Side-chain replacements in a minibinder against a Staphylococcus spore coat protein

The target was a Staphylococcus spore coat protein, or possibly one domain of it.

Target sequence: MLLKPCMQVLRYYPTEKITEYELLTAYNPVFINRKIQTIEEQIECMYSLNTSHMTCDDVMGVVTTSYPLEKLVCWIVEKKDELDRYKKQSNKRLNLVKKLIKHYPSHEQKAIIQYMQSNGSYKPHKMIEKLQKDLYQVHHKNRSQRREKHIQANKVIYNDYIETKRESLQNEREVLAI

Starting binder sequence: MSEEEREALEEALQQADDYVFMQKHYPGKIPDDGSLEAIGRYYGIRDPADFARRFRELQRRRQ

A model of the two together, with the target as the first chain:
């Protein structure tokens, strides 16, 4: 049960490269910056709604809106946390691409930048396929290493559990042997 | 749920969220390999169709 492969799920579909979708979303600074800006605007809007409820201190209005204020505060906190995680993850992904393409010739680096800025409308096919394959190799290596570490850790935990269970059963036999 | 499974699911959920954002802001520019089911398959989700269905349900609840 503990060793069952929960993610045969790491079932590899027949591609040797990351998807163009992932390249244009997770690794595209234009998409990332647009999404950050949109979330920041949503947070600003939520603050404006909250401020309006506080500044409209009408005896009838403020007291009768039992729903929005507490939920607005919760949404603001959740959205800020979500944005912070997205920024951290996106920065790691962008740094990975920068580190990877530094080994490419300068004209190839410029072509990748144009591809990202055009959101895929300008697509130098050979270059983009090379990038997709190279990023896939990094992903595959990292996932394989994490999976091996988790399997080894689970094996140690399972062995410890089995030894503890064996000791418990032996102690029960000794007590009952009276 | 293992930590590896949790990490894969969280990555898939983020990519699914990006898919919704891309539909809204870049309609008609989603590459052919972009779909909720394809995202589930790429990140190793056991049942990609169920992942897509559950994600659509989550989006509906947030509205």
């Amino acid at each position: 049960m503990l060793l069952k492969p929960c993610m045969q799920v790491l079932r590899y579909y027949p591609t040797e490269k990351i998807t163009e979708y992932e390249l244009l979303t997770a690794y595209n600074p234009v998409f990332i910056n647009r999404k950050i800006q949109t979330i920041e605007e949503q947070i600003e809007c939520m603050y404006s709604l909250n401020t309006s409820h506080m500044t409209c201190d009408d005896v009838m209005g403020v007291v009768t809106t039992s729903y929005p204020l507490e939920k607005l505060v919760c949404w603001i906190v959740e959205k800020k946390d979500e944005l912070d995680r997205y920024k951290k993850q996106s920065n790691k992904r962008l740094n990975l691409v920068k580190k990877l393409i530094k080994h490419y010739p300068s004209h190839e680096q410029k072509a990748i930048i144009q591809y990202m800025q055009s959101n895929g409308s300008y697509k130098p096919h050979k270059m983009i396929e090379k990038l997709q394959k190279d990023l896939y190799q990094v992903h595959h290596k990292n996932r394989s290493q994490r999976r091996e570490k988790h399997i080894q850790a689970n094996k140690v935990i399972y062995n410890d559990y089995i030894e503890t269970k064996r000791e418990s059963l032996q102690n029960e036999r000794e007590v009952l042997a009276i | 749920m293992s930590e590896e499974e949790r990490e894969a699911l969280e990555e898939a959920l983020q990519q699914a969220d990006d898919y919704v954002f891309m539909q809204k802001h870049y309609p008609g520019k989603i590459p052919d390999d972009g779909s909720l089911e394809a995202i589930g398959r790429y990140y190793g989700i056991r049942d990609p169709a169920d992942f897509a269905r559950r994600f659509r349900e989550l989006q509906r609840r947030r509205q």

All structures and effects on binding were computed, not measured, and each verdict reflected how a structure prediction model scored the interface.

Step 1 changed the binder's glutamate 4 to aspartate, glutamate 5 to glutamine and glutamine 15 to methionine, all in helix 1. On the target, Glu4 had rested against Arg147, Glu5 had grazed Cys6, and Gln15 had hydrogen-bonded to Tyr21 and Thr25. The predicted effect was negative relative to the starting design, the initial reference. Asp4 paired with target Arg146 and Gln5 reached Val9, but Met15 lost the Thr25 bond, a possible cost.

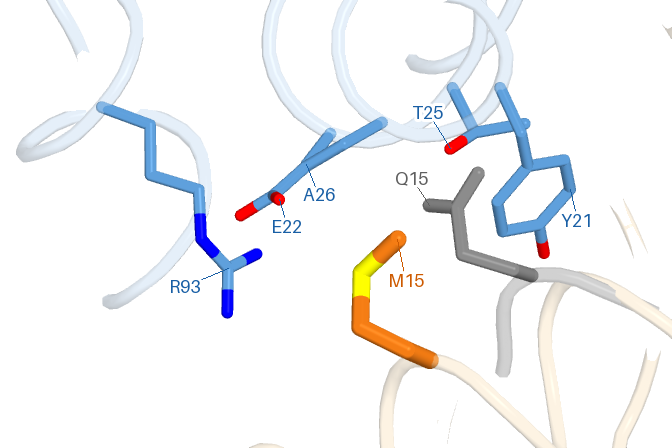
Glutamine 15 to methionine near target Tyr21, Glu22, Thr25 and Ala26, with the old side chain gray, the new one orange and target residues blue. Here and below, any dashes link polar atoms that lie close in one sampled model; the discussion ignores those that don't recur across predictions.

Step 2 changed glutamate 4 to arginine, tyrosine 19 to lysine and proline 31 to alanine. Glu4 had met target Arg147, while Tyr19 and the loop residue Pro31 had both lain against target Tyr21. The variant was far inferior by the score and could not be placed reliably. Charge repulsion and reduced cover for Tyr21 were both plausible causes.

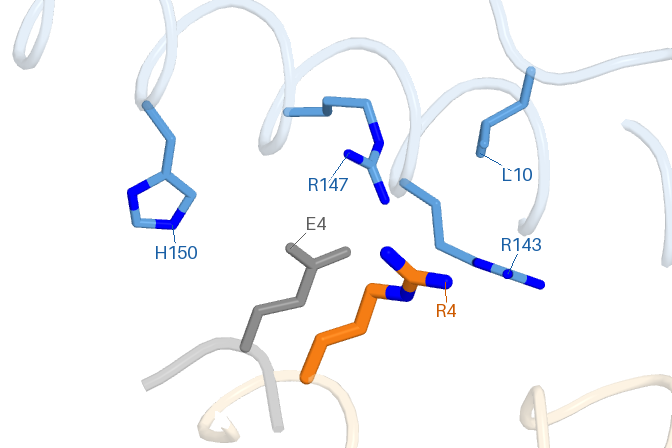
Glutamate 4 to arginine near target Arg143, Arg147 and His150.

Step 3 changed glutamate 7 to tryptophan, glutamine 14 to glycine and tyrosine 26 to arginine. On the target, these had respectively formed a salt bridge with Arg146, engaged Tyr86 and Arg93, and touched Phe31. The predicted effect was negative. The binder shifted, and Trp7 lay against target Arg146, Arg147 and His150, but the other two positions made little contact. The added bulk apparently did not offset the lost interactions.

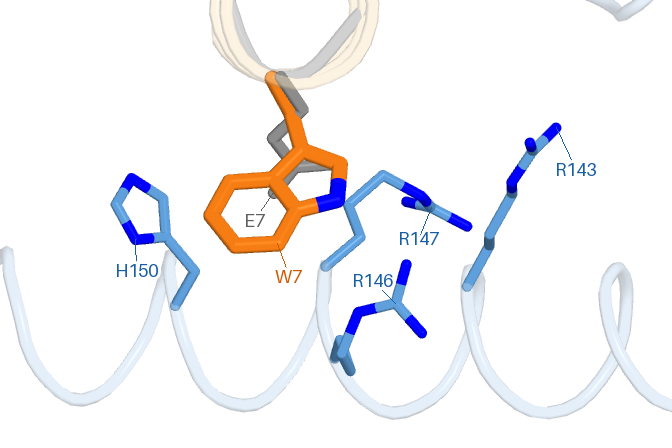
Glutamate 7 to tryptophan near target Arg146, Arg147 and His150.

Step 4 changed tyrosine 19 to phenylalanine, lysine 29 to glutamine and isoleucine 30 to phenylalanine. Tyr19 had packed against target Tyr21, and the two loop residues had only brushed the target. By the score, the result was inferior. Phe19 kept its contacts, but binder Asp33 lost a hydrogen bond to the backbone of target Glu20, suggesting a disturbed loop.

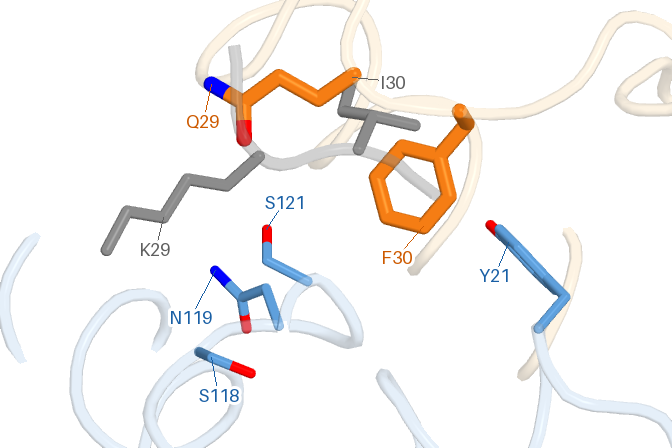
Isoleucine 30 to phenylalanine and lysine 29 to glutamine near target Tyr21, Ser118, Asn119 and Ser121.

Step 5 changed proline 31, which had rested on target Glu20 and Tyr21, to tryptophan. The predicted effect was neutral, and the reference was retained. Trp31 additionally reached target Leu24, but binder Asp33 lost both hydrogen bonds to the target backbone. Gain and loss may have cancelled.

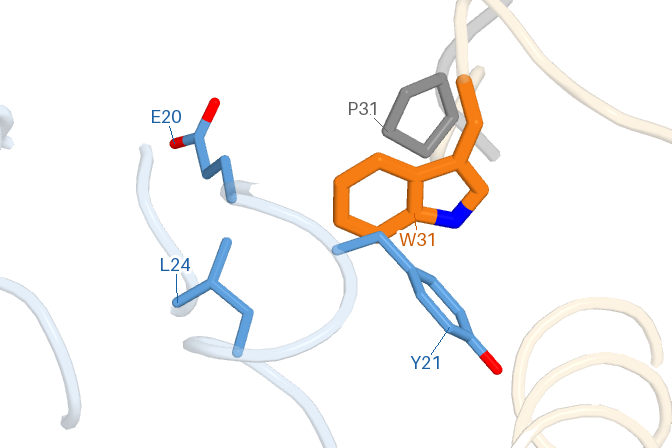
Proline 31 to tryptophan near target Glu20, Tyr21 and Leu24.

Step 6 changed arginine 41 to leucine, tyrosine 43 to isoleucine and glycine 44 to methionine, around the end of helix 2. On the target, Arg41 had touched Tyr13, Tyr43 had hydrogen-bonded to Glu22, and Gly44 had skimmed Val9 and Leu10. The variant proved inferior by the score. It adopted a different pose in which the new side chains made almost no contact, perhaps because polar anchors had been removed.

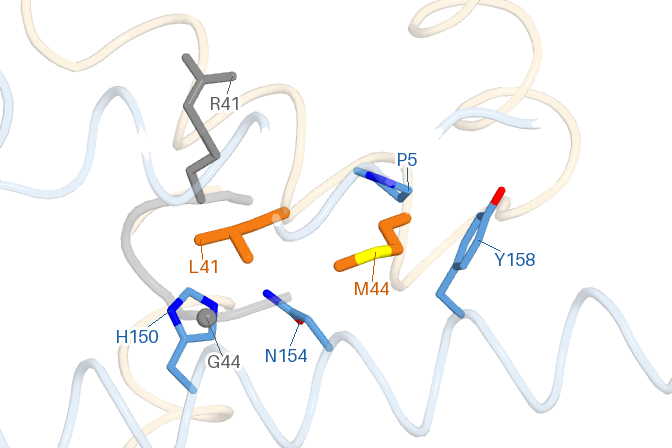
Glycine 44 to methionine and arginine 41 to leucine, with target Pro5, His150, Asn154 and Tyr158.

Step 7 changed glutamate 5 to asparagine, tyrosine 19 to phenylalanine, phenylalanine 21 to valine and isoleucine 45 to glutamine. Positions 5 and 45 had been peripheral, Tyr19 had met target Tyr21, and Phe21 had spanned target Phe31, Arg34, Lys35 and Thr38. The predicted effect was strongly negative, with no dependable pose. Valine was probably too small to replace that ring, although its effect was not isolated.

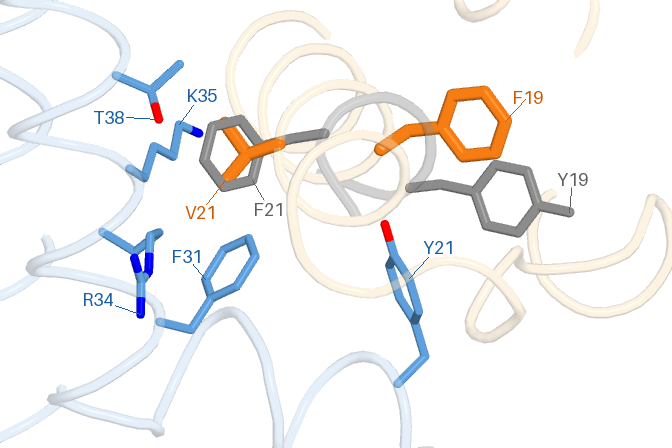
Phenylalanine 21 to valine and tyrosine 19 to phenylalanine near target Tyr21, Phe31, Arg34, Lys35 and Thr38.

Step 8 changed only glutamine 15, the partner of target Tyr21 and Thr25, to methionine. This replacement was inferior by the score. Met15 settled against target Glu22 and Ala26 and lost both hydrogen bonds. Together with step 1, this suggested that the site favored a polar amide over a nonpolar chain of similar length.

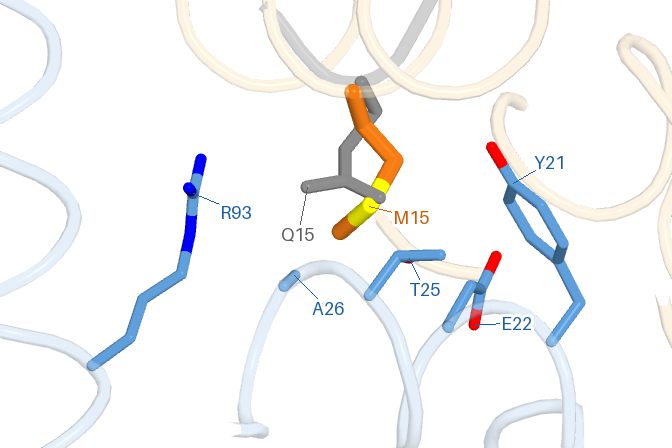
Glutamine 15 to methionine near target Tyr21, Glu22, Thr25 and Ala26.

Step 9 changed alanine 8 to glycine, glutamine 14 to arginine, isoleucine 30 to glutamine and arginine 46 to glycine. Only Gln14 had made substantial contacts, with target Tyr86 and Arg93. The predicted effect was negative. Arg14 placed a positive charge beside target Arg93 where a hydrogen bond had been, and Gly8 may also have loosened helix 1.

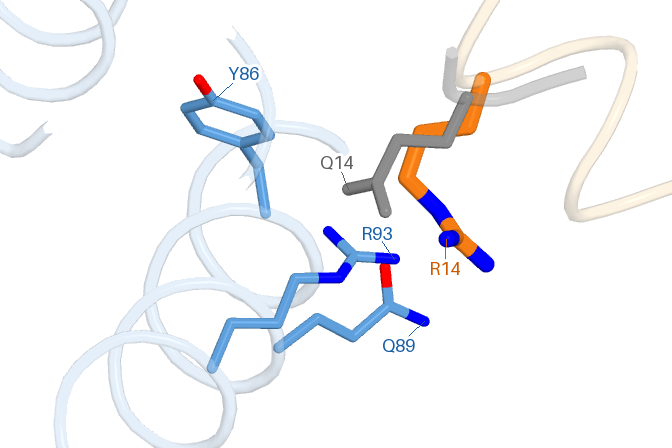
Glutamine 14 to arginine near target Tyr86, Gln89 and Arg93.

Step 10 changed alanine 8, a helix 1 residue just within reach of target Arg143, to aspartate. The variant was superior by the score and became the reference. The pose adjusted, and Asp8 formed a salt bridge with target Arg146. A carboxylate likely suited this spot because it faced a cluster of arginines.

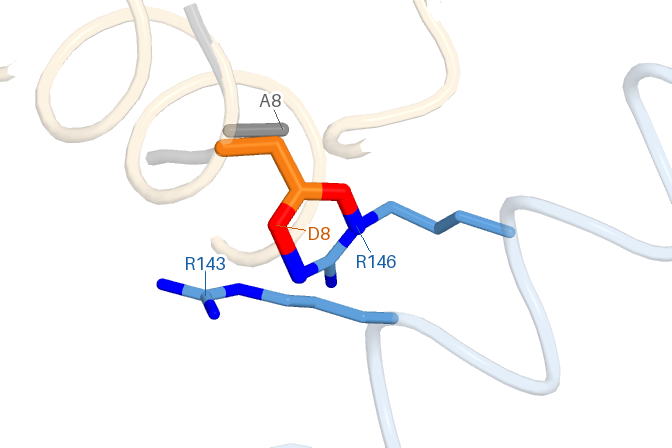
Alanine 8 to aspartate near target Arg143 and Arg146.

Step 11 changed aspartate 32, a loop residue with no consistent target contact, to glutamate. The predicted effect was negative. Glu32 likewise stayed clear of the target, and binder Gln15 lost its bond to target Thr25. The local contacts offered no explanation.

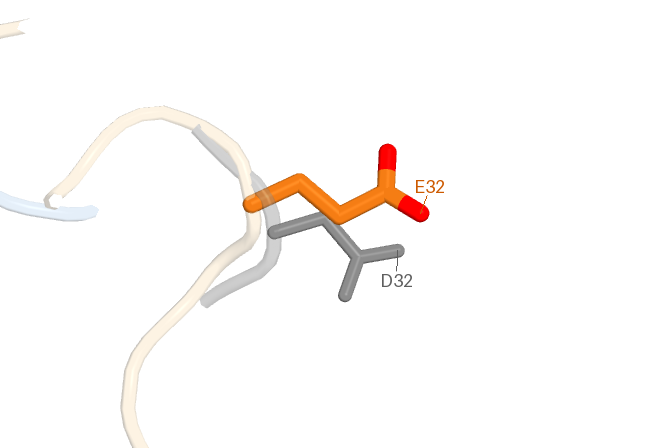
Aspartate 32 to glutamate, with no target residue close enough to be drawn.

Step 12 changed glycine 34, a loop residue at the edge of target Tyr21, to serine. By the score, this was far inferior. Ser34 packed against that tyrosine, but neighboring binder Asp33 lost its hydrogen bonds to the backbone of target Glu20 and Tyr21. The hydroxyl may have upset the loop's fit.

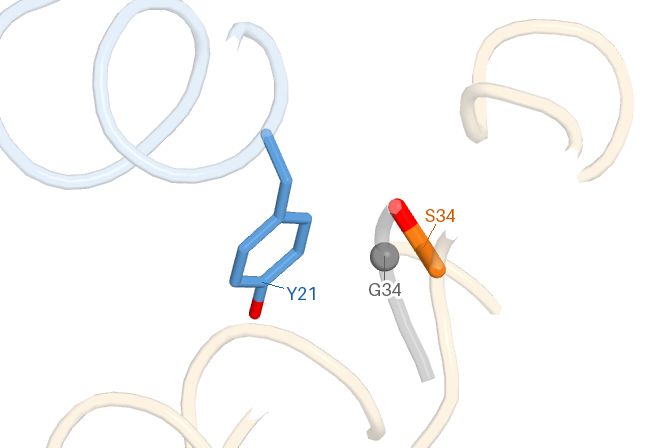
Glycine 34 to serine beside target Tyr21.

Step 13 changed glutamine 14 to methionine, aspartate 17 to serine, phenylalanine 21 to lysine and methionine 22 to lysine. On the target, Gln14 had touched Tyr86, Asp17 had paired with Lys35, and the other two had covered Phe31. The predicted effect was severely negative, and no reliable complex emerged. Two lysines were probably a poor match for a hydrophobic patch bordered by positive charges.

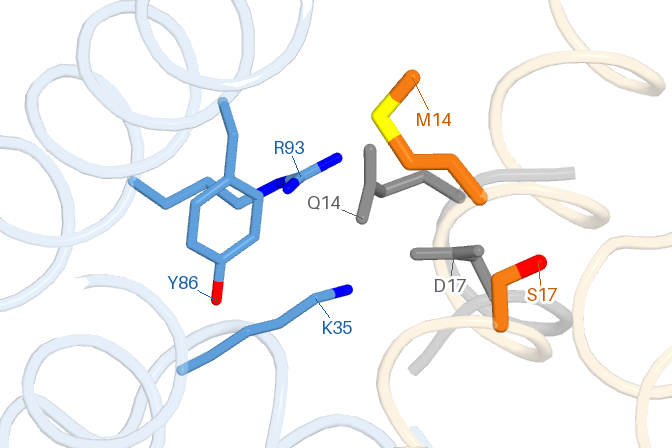
Glutamine 14 to methionine and aspartate 17 to serine, laid onto the earlier pose near target Lys35, Tyr86 and Arg93.

Step 14 changed aspartate 33 to threonine, isoleucine 45 to tyrosine and arginine 46 to lysine. Asp33 had hydrogen-bonded to the backbone of target Glu20 and Tyr21, whereas the others had made little or no contact. The design was inferior by the score. Thr33 kept only the Tyr21 bond, perhaps because one hydroxyl could not substitute for two carboxylate oxygens.

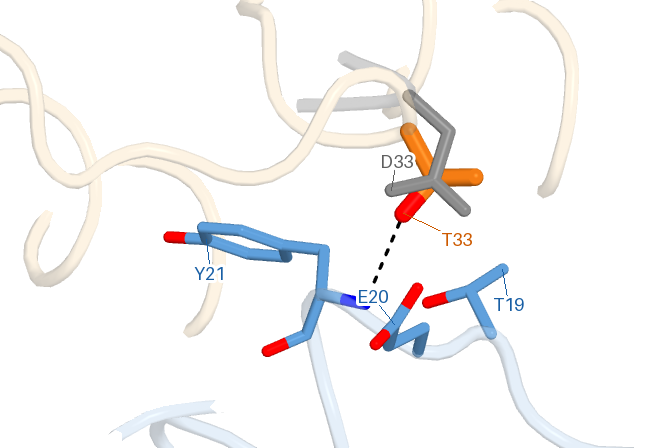
Aspartate 33 to threonine near target Thr19, Glu20 and Tyr21.

Step 15 changed aspartate 18 to threonine, tyrosine 26 to phenylalanine and alanine 38 to glutamate. On the target, Asp18 had touched Phe31 and paired with Lys35, Tyr26 had met Arg34, and Ala38 had no steady partner. The predicted effect was positive, and all three were carried forward. Thr18 packed against target Thr25 and Phe31 while hydrogen-bonding to Lys35. Phe26 covered target Phe31 and Arg34, and Glu38 remained free. Less polar groups around Phe31 may have helped, although no single replacement could be credited.

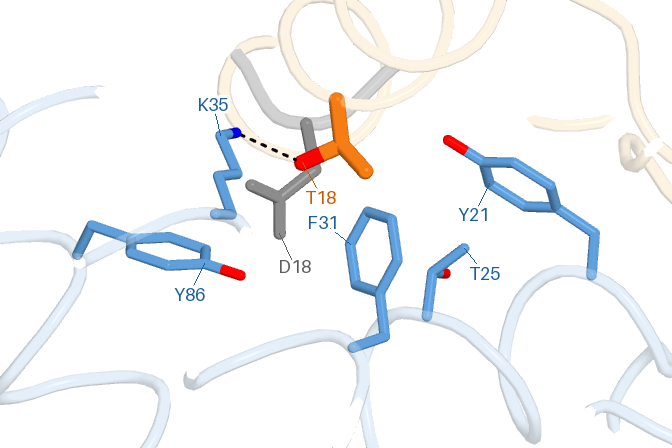
Aspartate 18 to threonine near target Thr25, Phe31 and Lys35.

Step 16 changed leucine 13 to methionine, glycine 34 to alanine, glutamate 38 back to alanine and glycine 40 to alanine. Of these, only Gly34 had touched the target, lightly, at Tyr21. The variant was superior by the score and replaced the reference. Ala34 and binder Met22 now packed against target Tyr21, and binder Tyr42 gained a hydrogen bond to target Tyr27. A methyl at position 34 appeared to fit where serine had not, and alanines at 38 and 40 may have steadied helix 2, but these contributions were not separated.

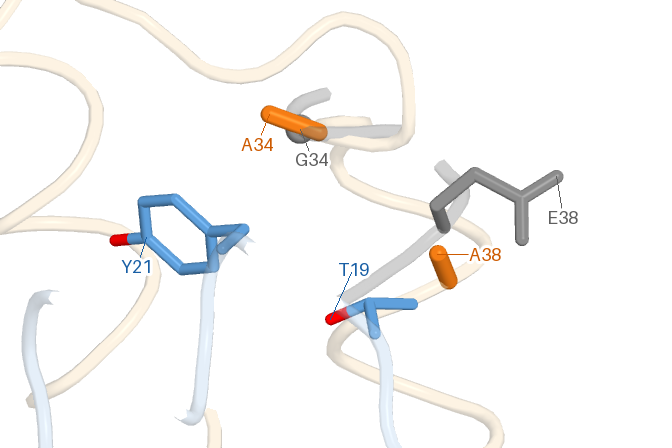
Glycine 34 to alanine and glutamate 38 to alanine near target Thr19 and Tyr21.

Step 17 changed glutamate 4 to aspartate, glutamine 14 to arginine, aspartate 17 to glutamate and tyrosine 43 to leucine. On the target, Glu4 had paired with Arg147, Gln14 had engaged Tyr86, Gln89 and Arg93, Asp17 had grazed Lys35, and Tyr43 had hydrogen-bonded to Glu22 and Arg93. The predicted effect was strongly negative. The pose moved and none of the new residues made firm contact, so the loss of several polar links was the likely cause.

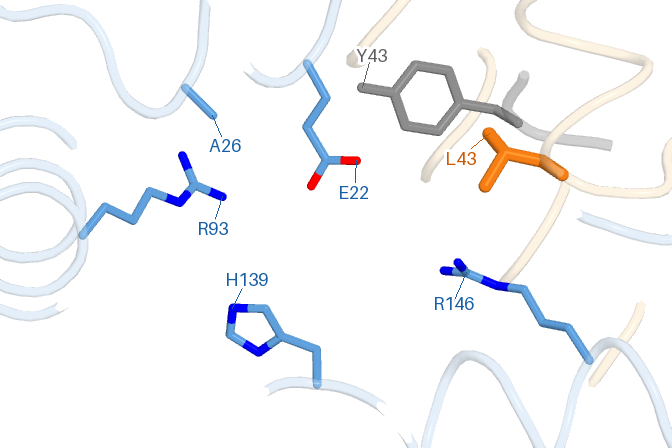
Tyrosine 43 to leucine near target Glu22, Arg93 and His139.

Step 18 changed threonine 18 back to aspartate, tyrosine 43 to lysine and arginine 46 to isoleucine. Thr18 had contacted target Thr25, Phe31 and Lys35, Tyr43 had bonded to target Glu22 and Arg93, and Arg46 had been free. The result was inferior by the score. Asp18 regained the salt bridge with target Lys35 but lost Thr25. Lys43 gave up the tyrosine's bonds and approached target Arg143, where repulsion may have added to the cost.

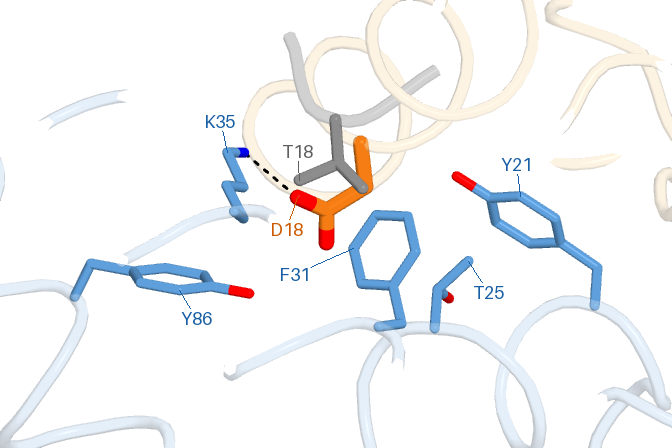
Threonine 18 to aspartate near target Thr25, Phe31 and Lys35.

The best design overall came from step 16. It was far superior to the start by the score, had a confidently predicted interface, and differed at Asp8, Met13, Thr18, Phe26, Ala34 and Ala40.

Final binder sequence: MSEEEREDLEEAMQQADTYVFMQKHFPGKIPDDASLEAIARYYGIRDPADFARRFRELQRRRQ

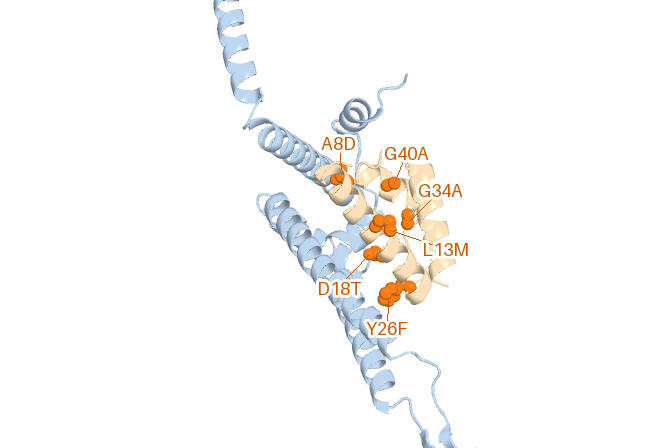
The final complex, with the target pale blue, the binder pale orange and side chains that differ from the start as orange spheres.

Overall, the predictions favored acidic residues at binder positions 4, 7 and 8, facing target Arg143, Arg146 and Arg147. They favored nonpolar cover for two target rings: Phe21, Met22, Phe26 and the methyl of Thr18 around target Phe31, and Tyr19, Pro31, Ala34 and Ile39 around target Tyr21. They also favored precise hydrogen bonding, from binder Gln14 and Tyr43 to target Arg93, Gln15 and Tyr43 to target Glu22, Gln15 to target Thr25, Tyr42 to target Tyr27, and Asp33 to the target backbone.

The clearest replacements to avoid, each tested alone, were methionine at 15, glutamate at 32 and serine at 34. Combined replacements also argued against positive charges facing the target's arginines, small or charged residues at 21, and removal of Tyr43. Extra bulk brought no predicted gain when hydrogen bonds or salt bridges were lost with it.